Substitutions in a nanobody directed at an Oceanospirillaceae DUF501 protein

The target was a DUF501 domain-containing protein from Oceanospirillaceae, possibly a single domain of it. The site combined helical, strand and loop residues, with hydrophobic side chains lying among polar and acidic ones. All structures and binding outcomes described here were computed, and none was measured.

Target sequence: MSSPDLLTDSDIQFIEQALGRVPRGIISVSSRSPEGQPTALKMHCVVGEAPFPTHFWLCHPLLIEKINFLESQRLVKPLELLIEETPALAKAFLEDQKRYQAIRNACLTDLDKAYLLKLGILEQYLEKRGIGGIEDFSKIRCLHMQIAHLISDDNVIGQWLQDHFNILDFSEDLNEFRQRIKRDKLIENAL

Starting nanobody: QVQLVESGGGLVQAGGSLRLSCAASGSTIKSPRAGWYRQAPGKQRELVAAINSLGNIYYADSVKGRFTLSRDNAKNTVYLQMNSLKPEDTAVYYCNVRSFGEYWGQGTQVTVSS

Computed backbone of the complex, before any changes:
């Protein structure tokens, strides 16, 4: 495996193409594709003098587009219901939220904490904001954040998506992915 | 339920090598996050090395260049090759697998004598 995941010039060009801009506040690349392309970014907790609770940011265009497609098929609400109805998944997802908080909060400097305290939002940031800044830990803000968390650390929703849809297959392009999902009725079968 | 079978620990002289293995069964996820933690007496458990679902590998700074994590997906087994062992590597090593939940091995003792 490579040395520390510092941004190279080619990483910056790749991220800009994928996201339309290079986000401020990148700490490092948190995950890479088999070909070495950035797939997720680890983000600072305070960016531009504002809290930034999105700690892992999905940045690979193929993954973004596959997830965009799944969201366009209205997957989020039925998946939230499945989690609520499945105690083992609900427990694992709560643990994901808490672990995400712990990883993000460990990146706060003393100066960051003092700044958030001055704004009166430190406790909320530390204790009430989960994956992507969500306050209701039983809900999914977007599937992109779950995949970014999966490939940077771990995430049960990301595992579920990979198990049912094989999203992380970088040899399968978006058109092949969409055709397979529809042809095999994978969304209907997963729910 | 995921079941983990650890092997490969023991006593070795400083500068020696050991290879730990952790075979997982019952996982439904094809390439789960898996790795090794260690805990020395009186210390907190620490991550030694882990491999994620994309095959990216993380190493603790204290073991970089000396330890190598690998995975055989066909056997659902992760390996930790530990070279250039030092007395400070002495600890109980625990396999950890995350597959719709977190699973731990029972631990295997590694003792490095000077």
């Amino acid at each position: 495996m490579s040395s520390p995941d510092l941004l190279t010039d080619s990483d910056i060009q790749f991220i800009e193409q994928a996201l339309g801009r290079v986000p401020r506040g990148i700490i490092s690349v948190s995950s890479r594709s088999p070909e070495g392309q950035p797939t997720a970014l680890k983000m600072h907790c305070v960016v531009g003098e504002a809290p930034f609770p999105t700690h892992f940011w999905l940045c690979h265009p193929l993954l973004i587009e596959k997830i965009n497609f799944l969201e366009s098929q209205r997957l989020v609400k039925p998946l939230e219901l499945l989690i609520e109805e499945t105690p083992a998944l609900a427990k694992a997802f709560l643990e994901d939220q808490k672990r995400y908080q712990a990883i993000r909060n460990a990146c706060l400097t003393d100066l960051d904490k003092a700044y958030l305290l001055k704004l009166g939002i430190l406790e909320q940031y530390l204790e009430k904001r989960g994956i992507g800044g969500i306050e209701d830990f039983s809900k999914i803000r977007c599937l992109h954040m779950q995949i970014a968390h999966l490939i940077s650390d771990d995430n049960v929703i990301g595992q579920w998506l990979q198990d049912h849809f094989n999203i992380l297959d970088f040899s399968e392009d978006l058109n092949e992915f969409r055709q397979r999902i529809k042809r095999d009725k994978l969304i209907e079968n997963a729910l | 339920q995921v079941q983990l079978v650890e092997s490969g620990g023991g006593l070795v002289q400083a500068g020696g090598s050991l290879r730990l293995s952790c075979a997982a069964s019952g996982s439904t996820i094809k390439s789960p996050r898996a790795g090794w933690y260690r805990q020395a007496p009186g210390k907190q458990r620490e991550l030694v090395a882990a491999i994620n679902s994309l095959g990216n590998i993380y190493y603790a700074d204290s073991v970089k260049g000396r330890f190598t994590l690998s995975r055989d997906n066909a056997k659902n087994t992760v390996y930790l090759q530990m070279n250039s062992l030092k007395p400070e590597d002495t600890a109980v090593y625990y396999c950890n697998v995350r597959s719709f939940g977190e699973y731990w091995g029972q631990g295997t003792q590694v003792t490095v004598s000077s």

Residues are numbered sequentially along each chain, without an antibody numbering scheme. Each mutant was built on, and compared with, the incumbent, the best design up to that point.

L54F changed a CDR2 leucine that packed against target T39, I151 and L168. The mutant was predicted to bind far more weakly. It had no reliable pose, but a rigid aromatic ring may fit poorly in a space that suited branched leucine.

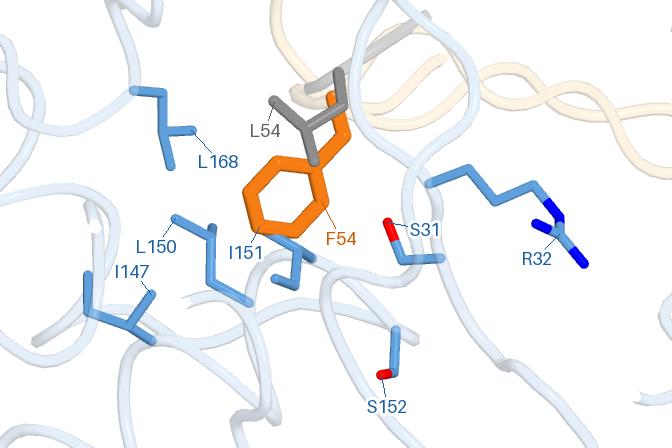
L54F overlaid on the earlier pose near target I151 and L168, with the old side chain gray, the new one orange and target residues blue. Only one of the repeated predictions is pictured each time, with dashes for its possible hydrogen bonds; the text follows the consensus of the predictions, so the two can differ.

G55I in CDR2 was paired with S99V in CDR3. Binder G55 had no steady contact, and binder S99 only grazed target Q159. Predicted affinity was much lower. No dependable pose emerged; a β-branched residue may have strained a turn that relied on glycine, although neither substitution was tested alone.

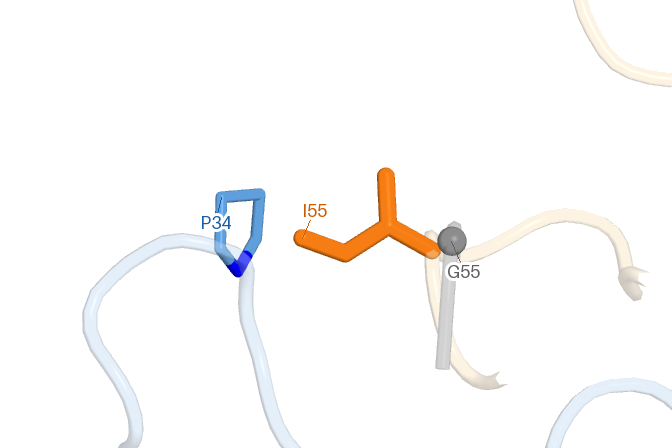
G55I beside target P34.

N56H and I57W altered adjacent CDR2 positions. N56 hydrogen-bonded to target S31 and the backbone of target R32, whereas I57 made no consistent contact. The pair was predicted to destabilize the complex severely. The nanobody could not be placed with confidence. Histidine may have failed to reproduce the amide's hydrogen bonds, or tryptophan may have been too bulky.

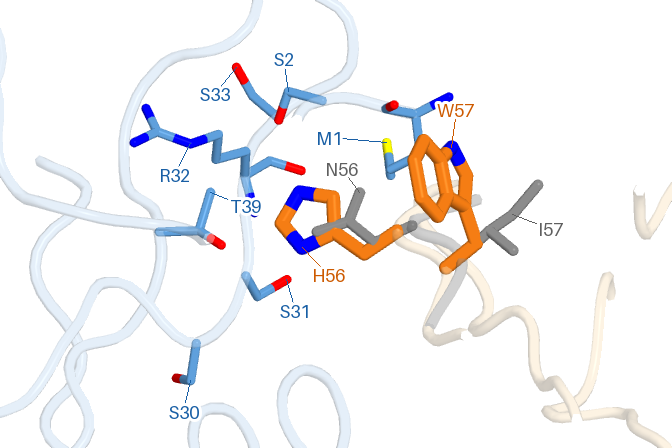
N56H and I57W overlaid on the earlier pose near target S31, R32 and S33.

I29V shortened a CDR1 residue resting on target Q159, and L54W in the same mutant replaced the leucine against target T39, I151 and L168. Together they were expected to hurt badly. The pose was uncertain. As with phenylalanine, an aromatic group probably crowded position 54, though I29V may have contributed.

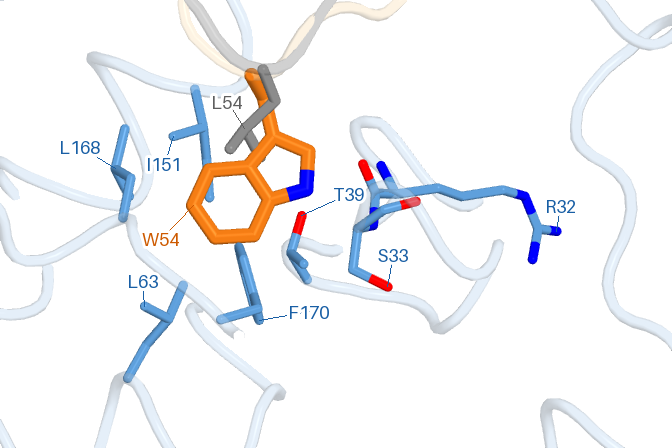
L54W overlaid on the earlier pose among target T39, I151, L168 and F170.

In CDR3, F100T replaced a phenylalanine that lay against target V156, Q159 and W160 and formed a backbone hydrogen bond to Q159. This was predicted to be very harmful. No convincing pose remained, plausibly because small, polar threonine could not cover the hydrophobic surface beneath the ring.

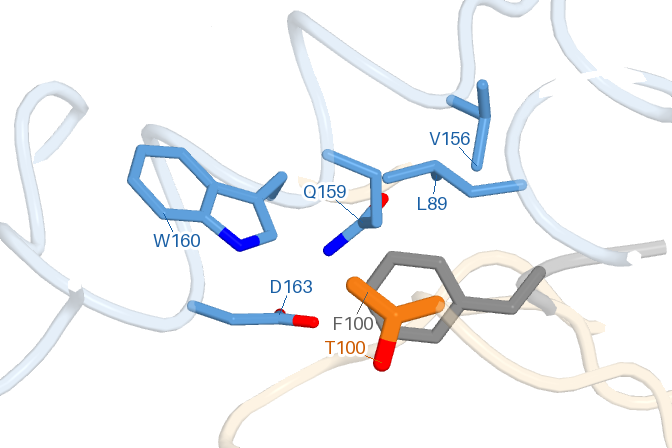
F100T near target L89, V156, Q159 and W160.

R98N changed another CDR3 residue. R98 formed a salt bridge with target D153, packed against target D154 and R99 despite the latter's like charge, and hydrogen-bonded through its backbone to target Q159. Predicted affinity fell sharply. The model settled on no firm pose, suggesting that arginine's reach and charge beside the aspartates outweighed any repulsion.

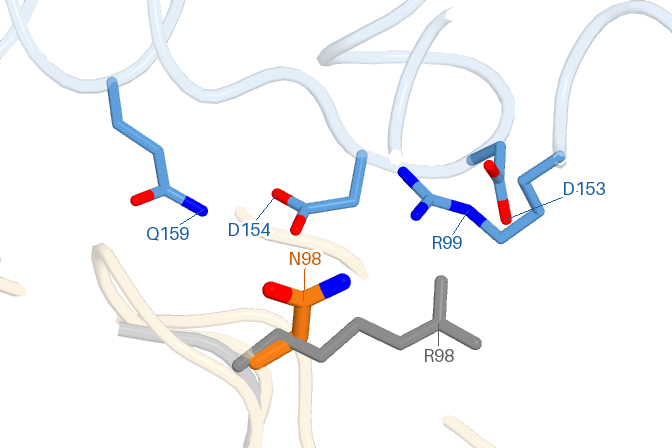
R98N overlaid on the earlier pose near target R99, D153, D154 and Q159.

S31Y in CDR1 and Y58D in CDR2 replaced binder residues without steady target contacts. This mutant was predicted to bind more tightly and became the incumbent. Y31 still made no steady contact, and D58 just brushed target S2. Binder F100 gained packing on target D163, while binder I29 left target Q159. These small changes did not clearly explain the gain or assign it to either substitution.

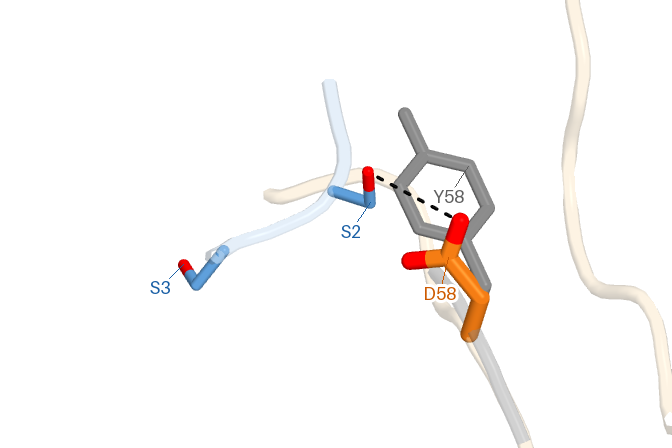
Y58D near target S2 and S3.

S53E changed a CDR2 serine in marginal contact with target L150, I151 and L168. It was expected to hurt. The glutamate did pack against L150 and L168, but holding a carboxylate against leucines probably cost more in lost hydration than the packing returned.

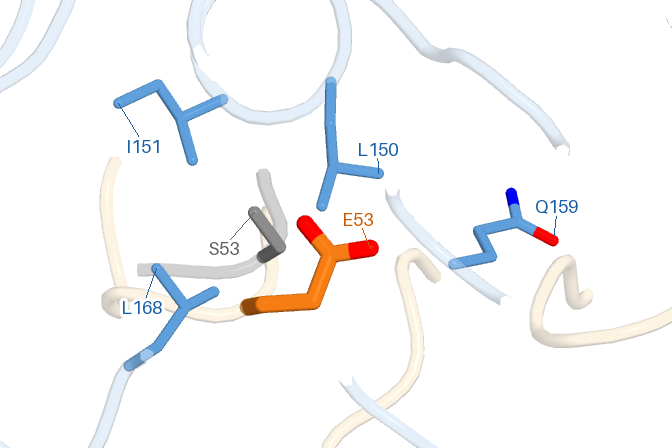
S53E near target L150, I151 and L168.

S53P put proline in place of the same lightly engaged serine. Predicted affinity was higher, and the substitution was carried forward. P53 packed on target L150, binder I29 returned to target Q159, and binder N52 gained a hydrogen bond to target S31. The compact nonpolar ring probably suited the hydrophobic surface and may have steadied the loop.

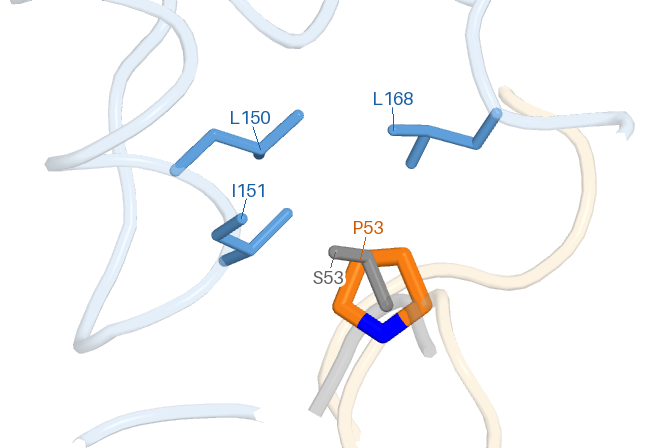
S53P near target L150, I151 and L168.

I57P introduced proline at a CDR2 position with no regular target contact. Much weaker binding was predicted. P57 made no steady contact either, yet both I29 and F100 of the binder lost their hold on target Q159. The effect was presumably indirect, since proline removes a backbone NH and could have distorted the strand following the loop.

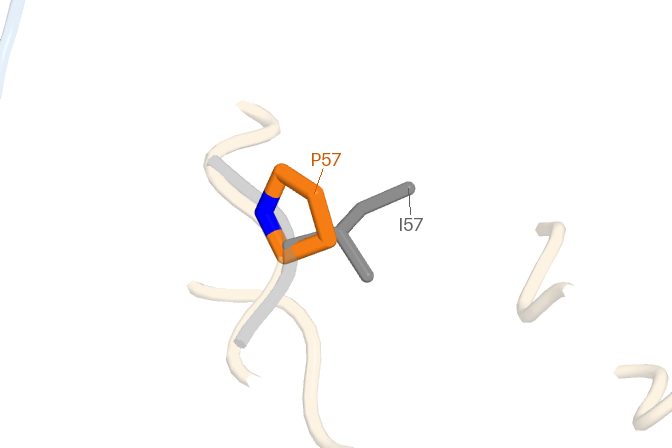
I57P, with no target residue close enough to be drawn.

D58Q replaced the binder aspartate, which by then hydrogen-bonded to target S2. The substitution was predicted to destabilize the complex. The pose shifted, leaving Q58 barely in reach of target D153. Binder R33 gained a salt bridge with target D154 and P53 moved from target L150 to L168, while the I29 packing and the N52 bond to target S31 disappeared. The short carboxylate may have helped maintain the earlier orientation.

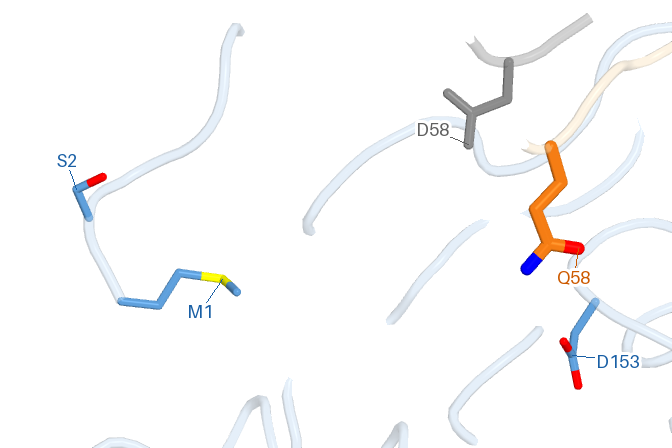
D58Q near target M1, S2 and D153.

Y59F removed the hydroxyl from a binder tyrosine that only skimmed target S2. It was predicted to be harmless but no real improvement, so the incumbent stayed. F59 had no steady contact, consistent with a peripheral position.

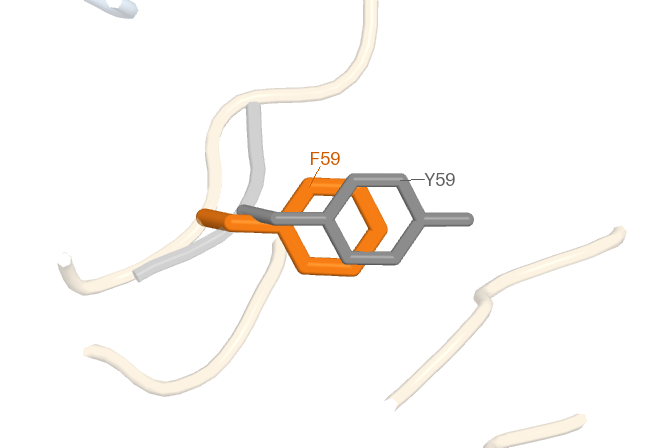
Y59F, with no target residue near enough to be shown.

N56E changed the asparagine that hydrogen-bonded to target S31 and the R32 backbone, and now also packed on target R32. The mutant was expected to bind far more weakly. It lacked a reliable pose. Glutamate is longer and cannot donate side-chain hydrogen bonds, so it probably broke a precise arrangement despite the arginine nearby.

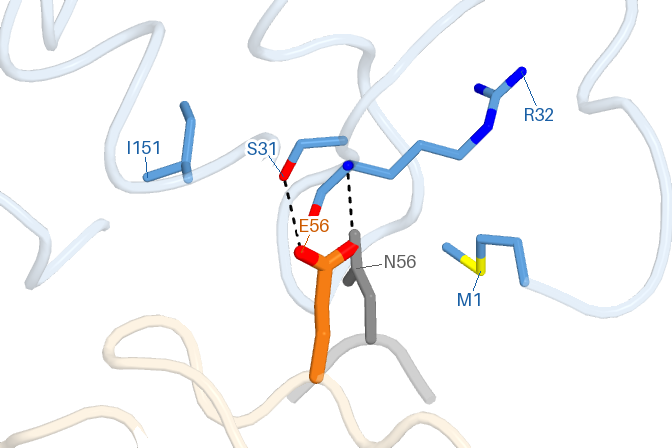
N56E near target S31, R32 and I151.

K30G and F100P were made together. Binder K30 had no steady contact, while F100 packed on target L89, V156, Q159 and W160 and kept its backbone bond to Q159. The combination was predicted to be highly harmful. G30 and P100 merely grazed target Q162 and D163, respectively. Binder I29 left target Q159, N52 lost its bond to target S31, and P53 slid from target L150 to L168. Given the F100T result, loss of the aromatic ring was the likelier cause, though K30G was not isolated.

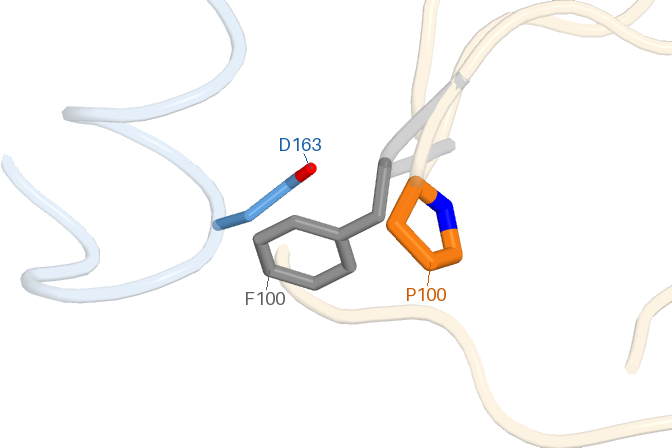
F100P near target D163, with the old binder overlaid on the new pose.

P32R replaced a CDR1 proline that made no sustained contact. It was predicted to stabilize the complex and was retained. Binder R32 packed along target Q159 and formed a salt bridge with target D163. Binder Y31 now rested on target Q162 and L168, while I29 lost its contact with Q159. Arginine probably supplied the length and charge needed to engage this acidic helix, and removing proline may have let Y31 settle.

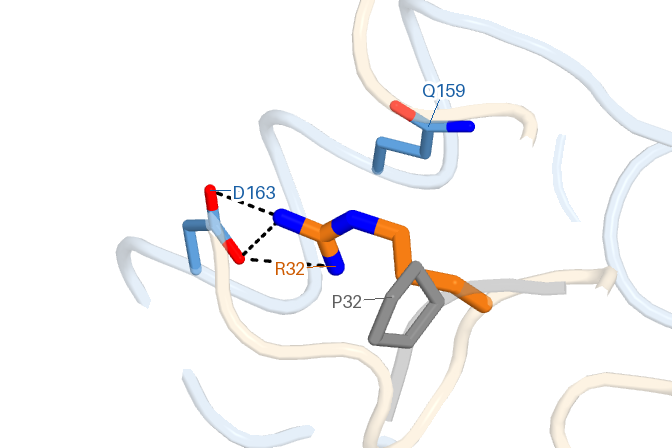
P32R near target Q159 and D163.

The best design overall carried S31Y, P32R, S53P and Y58D. Its interface was modelled with confidence, and its predicted affinity was much higher than that of the starting nanobody.

Final nanobody: QVQLVESGGGLVQAGGSLRLSCAASGSTIKYRRAGWYRQAPGKQRELVAAINPLGNIDYADSVKGRFTLSRDNAKNTVYLQMNSLKPEDTAVYYCNVRSFGEYWGQGTQVTVSS

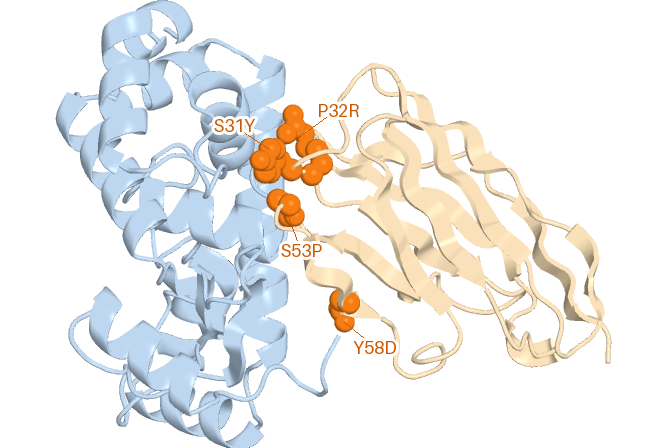
The final complex, with the target pale blue, the binder pale orange and side chains differing from the start as orange spheres.

The predictions favored a CDR3 with a large hydrophobic ring at position 100, covering target L89, V156 and W160, and arginine at 98 beside target D153 and D154. In CDR2 they favored leucine at 54 against target T39, I151, L168 and F170, asparagine at 56 to bond with target S31 and R32, and proline at 53 on target L150. Binder N52 contributed hydrogen bonds but was never varied. Aspartate was preferred to glutamine at 58, while 59 tolerated phenylalanine. In CDR1, arginine at 32 paired with target D163, and the neighboring tyrosine added packing, though its own benefit was not isolated. The predictions argued against aromatics at 54, glutamate at 53 or 56, proline at 57, and smaller side chains at 98 or 100.